The starting design is a 69-residue minibinder of three helices, modelled against a largely helical chemotaxis protein from Cereibacter. Its second helix makes most of the contact, the third lies alongside, and the first touches one edge of the site.

Target sequence: MSGPQTTPLRVVLERLAVQLDRLAAMSGEIEEAVGHDIAAAGGRLGGGEILQSLDDLVQSLAGLTAYVGRLGQDMGMEPMVNIHDAVAAVRQRSLATALAGQECERVESGSADFF

Starting binder sequence: DEFERKRNKMFKILKKYLSKEQYEELKSMFERLGDISEFVGKTLKEISPELGEKLEKGLVAIFEPFSPN

The binder's Ile36 rests on the target's Leu20 and Leu95, and its Phe39 fills a nonpolar patch that includes the target's Val12, Leu16, Ile83 and Leu99. Nearby, binder residues Arg32 and Asp35 form hydrogen bonds in and around the target loop bearing Arg91 and Gln92. Every structure and binding outcome here is computed, and none has been measured. Each round mutates the baseline, the best binder so far.

The first round, Arg32Phe/Val40Glu/Leu44Gln, sharply reduces predicted binding and yields no reliable pose. Phenylalanine cannot replace the arginine's hydrogen bonds to the target's Gln19 and Ser94, while the other mutations put polar groups beside the target's Leu16. Any of these could be responsible.

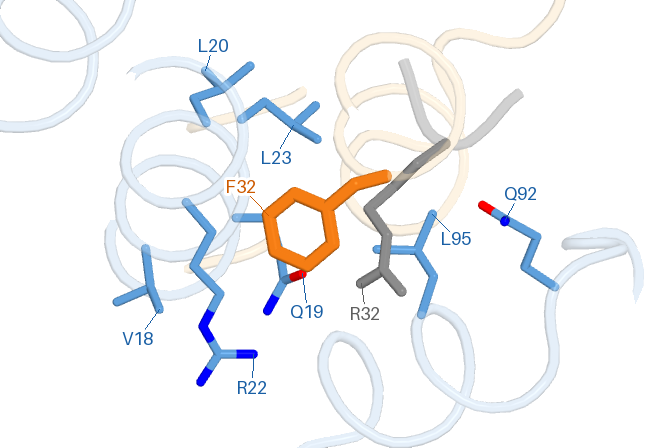
Arg32Phe, overlaid on the baseline pose near target Gln19, Leu23 and Gln92, with the old side chain gray, the new one orange and target residues blue. In every panel, a dashed line is a polar contact in that particular model; the discussion ignores those that don't recur across predictions.

Leu14Tyr/Glu38Pro is also predicted to weaken binding greatly, with no dependable placement of the binder. Leu14 lies against the target's Ile50, where tyrosine may be too bulky or polar. Glu38 only grazes the target's Arg91, but proline lacks a backbone NH and could disrupt the main binding helix.

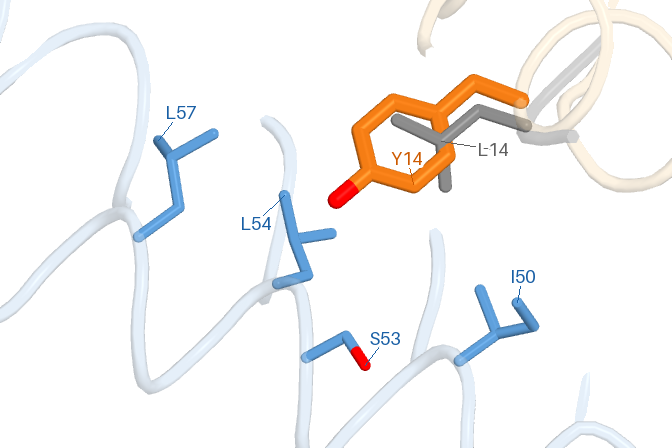
Leu14Tyr, overlaid on the baseline pose beside target Ile50 and Leu54.

With Pro65Lys, predicted binding is essentially unchanged. Proline sits against the target's Ser53 and Asp56, with a backbone hydrogen bond to the serine, whereas lysine only brushes the target's Ser53 and Ser60. New contacts with the target's Val34 may offset the losses. The mutation is not kept.

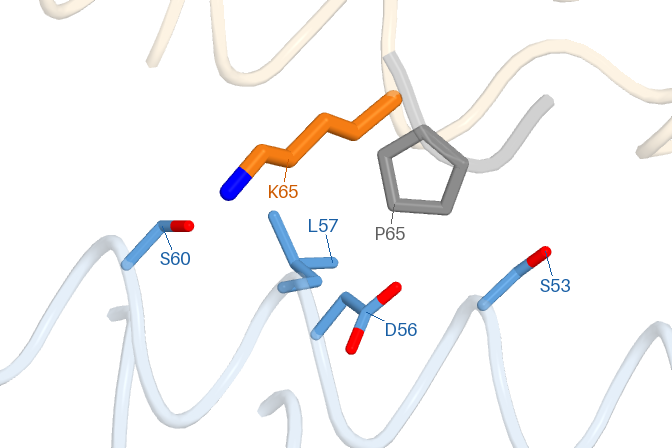
Pro65Lys beside target Ser53, Asp56 and Ser60.

Leu26Phe/Glu38Tyr/Pro65Met lowers predicted binding steeply, and no credible complex emerges. Since position 65 has tolerated lysine, suspicion leans toward the new rings, one replacing a leucine against the target's Ile30 and the other near its Arg91. Their effects cannot be separated.

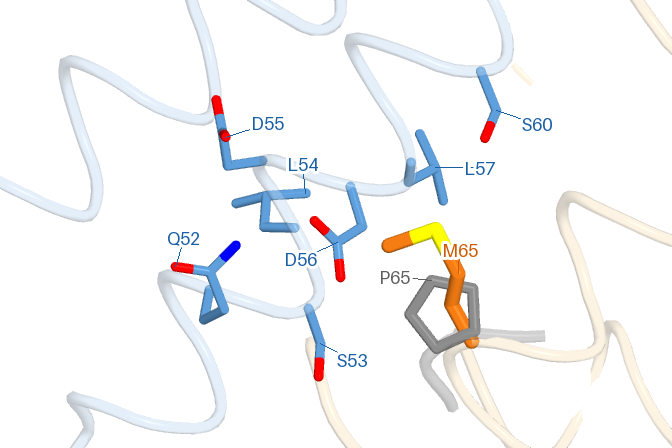
Pro65Met, overlaid on the baseline pose near target Ser53 and Asp56.

Leu18Tyr is predicted to weaken binding, and its pose is uncertain. The leucine, in the loop after the first helix, lightly touches the target's Val34. A larger ring with a hydroxyl may fit this nonpolar corner poorly.

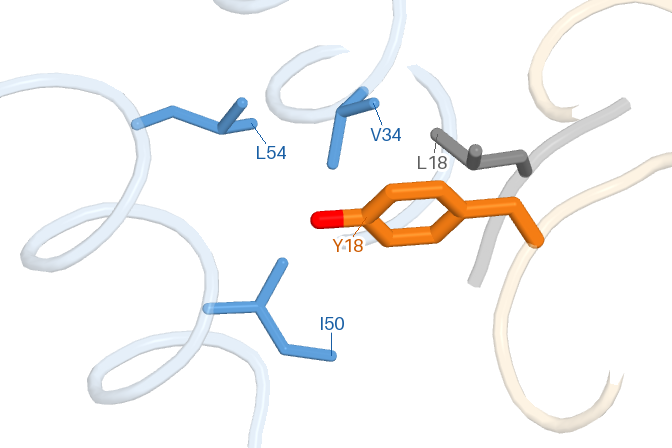
Leu18Tyr near target Val34, Ile50 and Leu54.

Predicted binding is improved by Lys54Glu/Ile62Leu, which becomes the baseline. Both mutations lie in the third helix. Where lysine hardly reaches the target's Tyr67, glutamate rests against it and forms a hydrogen bond, a natural pairing of carboxylate and phenol. Leucine, branching farther from the backbone than isoleucine, extends the contact at position 62 from the target's Ser60 to its Leu57 and Leu61. Either or both may supply the gain.

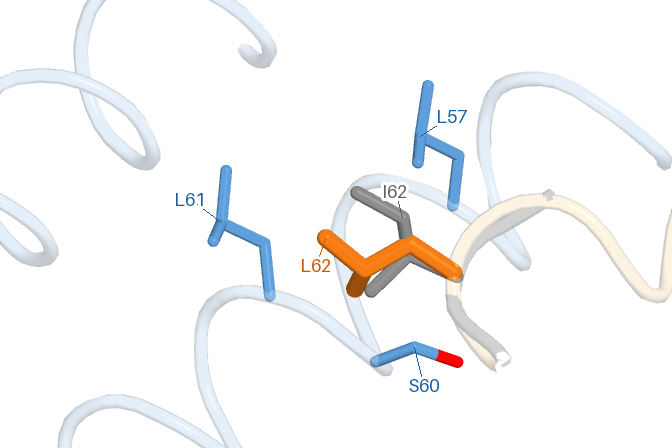
Ile62Leu beside target Leu57, Ser60 and Leu61.

Phe11Leu greatly improves predicted binding and is carried forward. Neither side chain at this first-helix position makes steady contact with the target. Elsewhere, the binder's Ile36 firms up against the target's Leu20, while its Arg32 loses the bond to target Gln19 and its Leu62 leaves target Leu57. These shifts do not explain so large a gain, though better packing within the binder might.

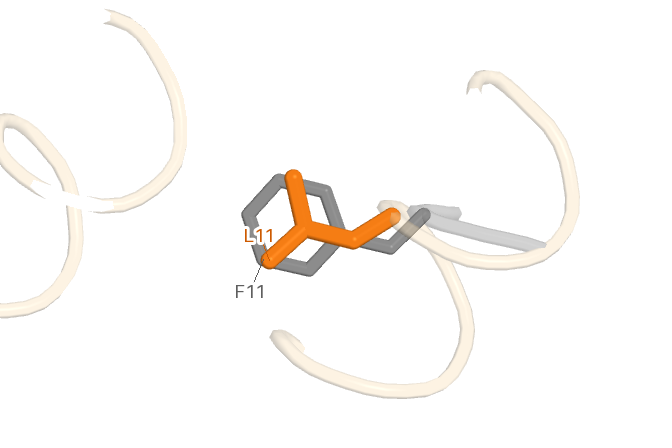
Phe11Leu, with no target residue close enough to be drawn.

Phe30Tyr/Ile36Gln/Phe66Asp brings a large fall in predicted binding and leaves the pose unresolved. Both phenylalanines contact the target's Leu57, and the isoleucine contacts its Leu20 and Leu95. Each replacement probably makes a polar group shed water beside leucines that offer no hydrogen bond in return.

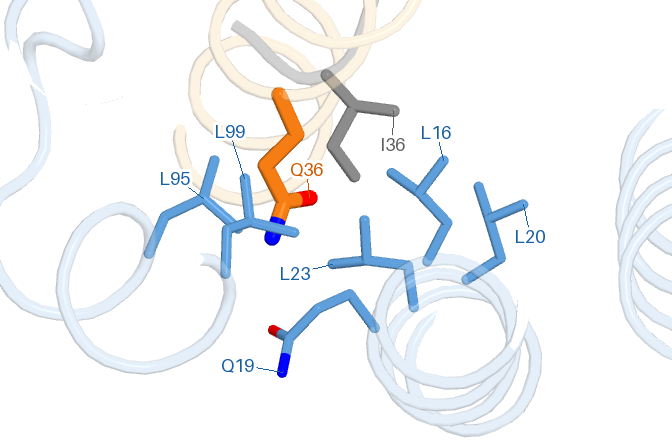
Ile36Gln, overlaid on the baseline pose among target Leu16, Leu20 and Leu95.

Leu14Phe/Leu44Phe leaves predicted binding about the same and is set aside. Both leucines make only glancing contact, whereas Phe14 settles against the target's Ile50 and Leu54, and Phe44 against its Leu9 and Leu13. The rings fit, but other contacts fade, including that of binder Thr43 with target Ile83, perhaps cancelling the benefit.

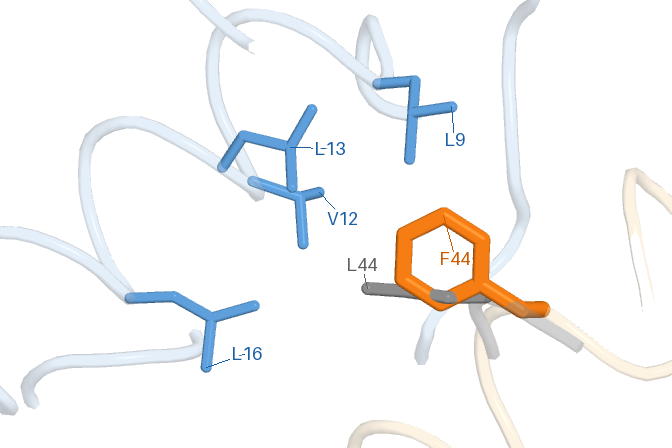
Leu44Phe beside target Leu9, Val12, Leu13 and Leu16.

Under Leu26Phe/Glu38Met/Phe39Leu, predicted binding is severely reduced, without a trustworthy pose. In the current baseline Glu38 forms a salt bridge with the target's Arg91, which methionine cannot do, and leucine offers less surface than Phe39 to fill its patch. Leu26Phe appears in a second weakened variant, but again not alone.

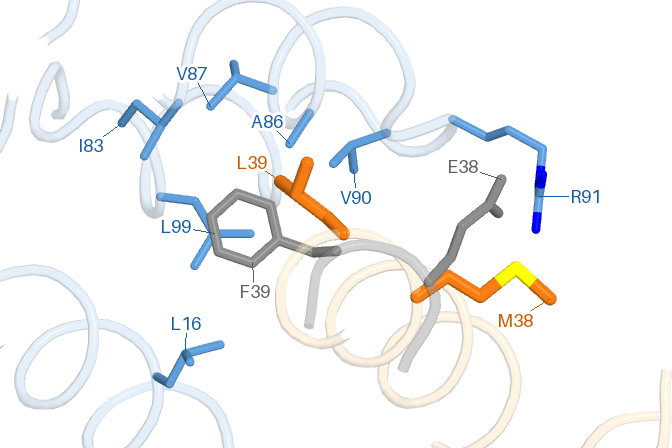
Phe39Leu and Glu38Met, overlaid on the baseline pose near target Leu16, Ile83, Arg91 and Leu99.

Ile36Val/Glu38Arg is predicted to weaken binding substantially. Valine, a carbon shorter than isoleucine, only skims the target's Leu20 and Leu95. Arginine replaces the salt bridge to the target's Arg91 with a like charge. Looser packing and repulsion are both plausible causes.

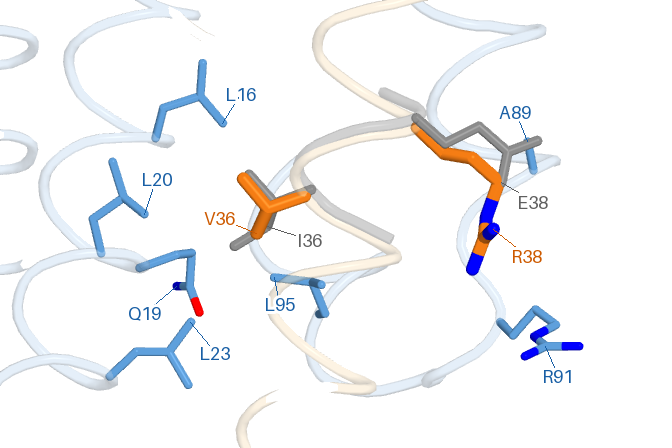
Ile36Val and Glu38Arg near target Leu20, Leu95 and Arg91.

For Leu51Val/Leu62Ile, predicted binding drops sharply. Valine nearly loses the contact with the target's Leu71, and isoleucine touches the target's Leu57 instead of Ser60 and Leu61. The pose shifts, and binder Glu54 loses its hydrogen bond to target Tyr67. The third helix seems to seat better with leucines, although neither position is tested alone.

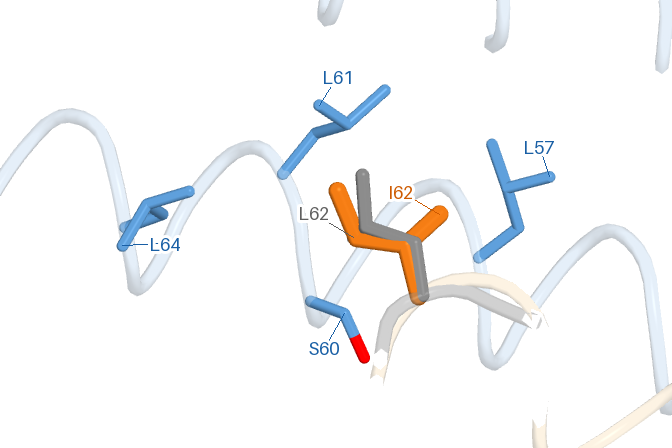
Leu62Ile near target Leu57, Ser60 and Leu61.

Glu25Lys/Arg32Tyr/Phe39Leu reduces predicted binding by a wide margin. Lys25 lies closer against the target's Met26 and Ile30 than glutamate does, and Tyr32 trades a hydrogen bond to target Ser94 for bonds to Gln19 and the Leu95 backbone. Leu39, however, retains only the target's Ala86 and Leu99, giving up Val12, Leu16, Ile83 and Val87. The underfilled patch is the likeliest cause, and new contacts elsewhere do not rescue the variant.

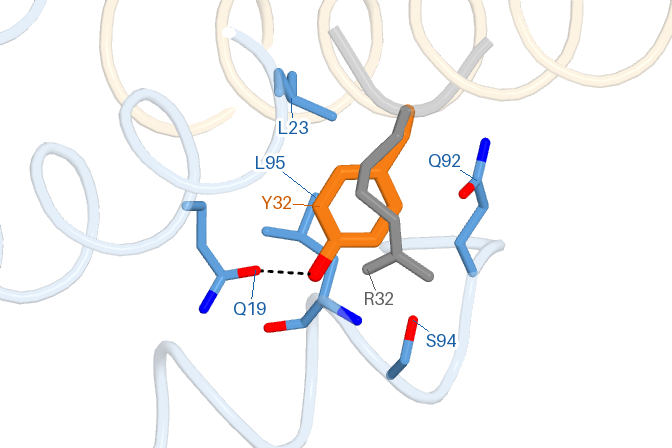
Arg32Tyr beside target Gln19, Leu23, Ser94 and Leu95.

Lys6Glu/Asp35Glu/Val40Ile is predicted to strengthen binding and becomes the baseline. Glu35 loses the aspartate's salt bridge to the target's Arg91, but keeps the hydrogen bonds to that loop and lays its longer side chain along Arg91 and Gln92. Ile40 closes on the target's Leu16, which valine scarcely reaches, and binder Arg32 regains its bond to target Gln19. Position 6 has no steady target contact before or after. Closer packing may explain the gain, but no single mutation can claim it.

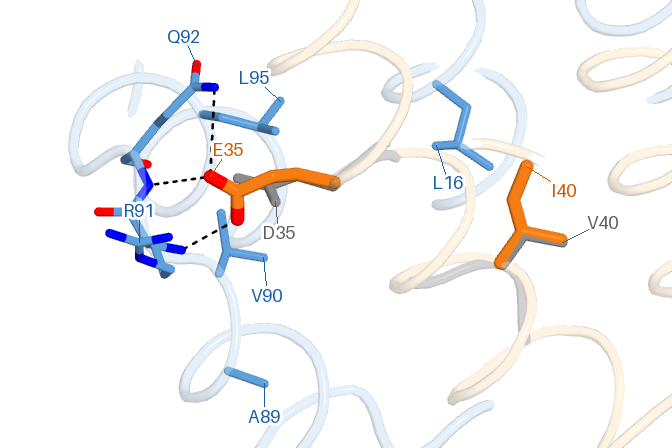
Asp35Glu and Val40Ile near target Arg91, Gln92 and Leu16.

Thr43Val/Leu59Phe/Ala61Ser makes no clear difference to predicted binding and is not adopted. Val43 keeps the threonine's contact with the target's Val81 but loses Ile83. Phe59 reaches the target's Leu20 as well as Leu64, while position 61 stays clear of the interface.

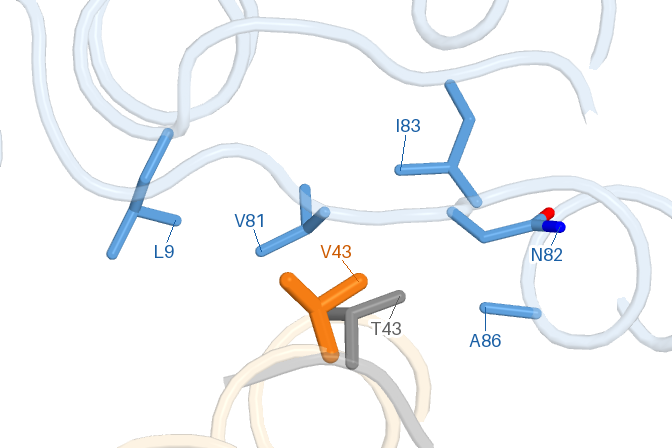
Thr43Val beside target Val81 and Ile83.

With Leu59Phe alone, predicted binding is reduced. The ring again reaches the target's Leu20, but binder Glu54 and Leu55 again lose packing against target Tyr67 and Val68, and binder Thr43 leaves target Val81. The extra bulk may lever its neighbors away, a cost that the accompanying mutations apparently offset in the previous round.

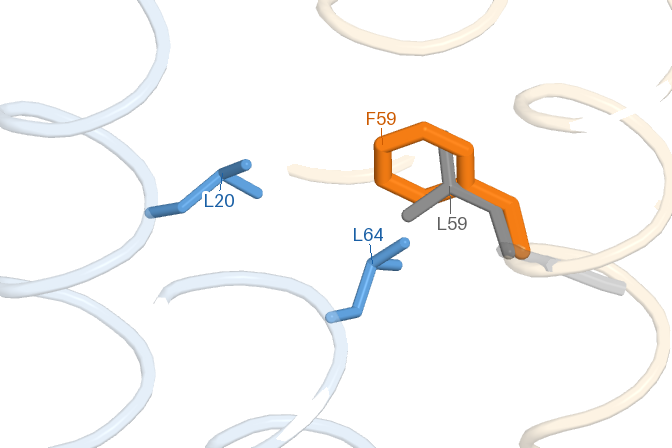
Leu59Phe beside target Leu20 and Leu64.

Ile13Gly/Leu62Ala is predicted to weaken binding considerably. Glycine gives up a faint contact with the target's Ile50 and may loosen the first helix. Alanine is too short to replace leucine against the target's Ser60 and Leu61, and probably leaves a gap.

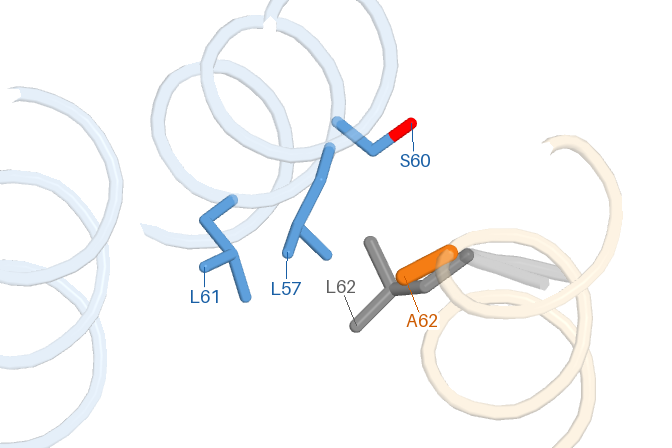
Leu62Ala near target Leu57, Ser60 and Leu61.

The best design overall carries Lys6Glu/Phe11Leu/Asp35Glu/Val40Ile/Lys54Glu/Ile62Leu. Its interface is modelled with confidence, and its predicted binding is greatly improved over the start.

Final binder sequence: DEFERERNKMLKILKKYLSKEQYEELKSMFERLGEISEFIGKTLKEISPELGEELEKGLVALFEPFSPN

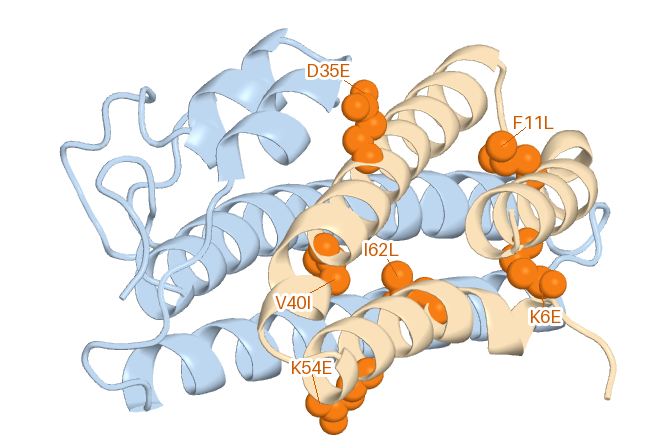
The whole final complex, with the target pale blue, the binder pale orange and the side chains that differ from the start shown as orange spheres.

For this target, the predictions favor closely fitted nonpolar side chains along the binder's second and third helices. Phe39 fills the patch around target Leu16 and Ile83, with Ile36 and Ile40 covering neighboring leucines. Phe30 and Phe66 meet target Leu57, and leucines suit binder positions 51, 59 and 62. The favored polar residues have specific partners: Arg32 and Glu35 at the target's Gln92 loop, Glu38 near its Arg91, and Glu54 at its Tyr67. Many of these preferences are inferred from combined mutations, whereas the benefit of leucine at position 11, away from the interface, is seen in isolation.

The predictions argue against shrinking the nonpolar anchors or making them polar, placing positive charge by the target's Arg91, or putting proline midway along the second helix. Added bulk needs care: phenylalanines at binder positions 14 and 44 together bring no gain, and tyrosine at 18 or phenylalanine at 59, each on its own, reduces predicted binding.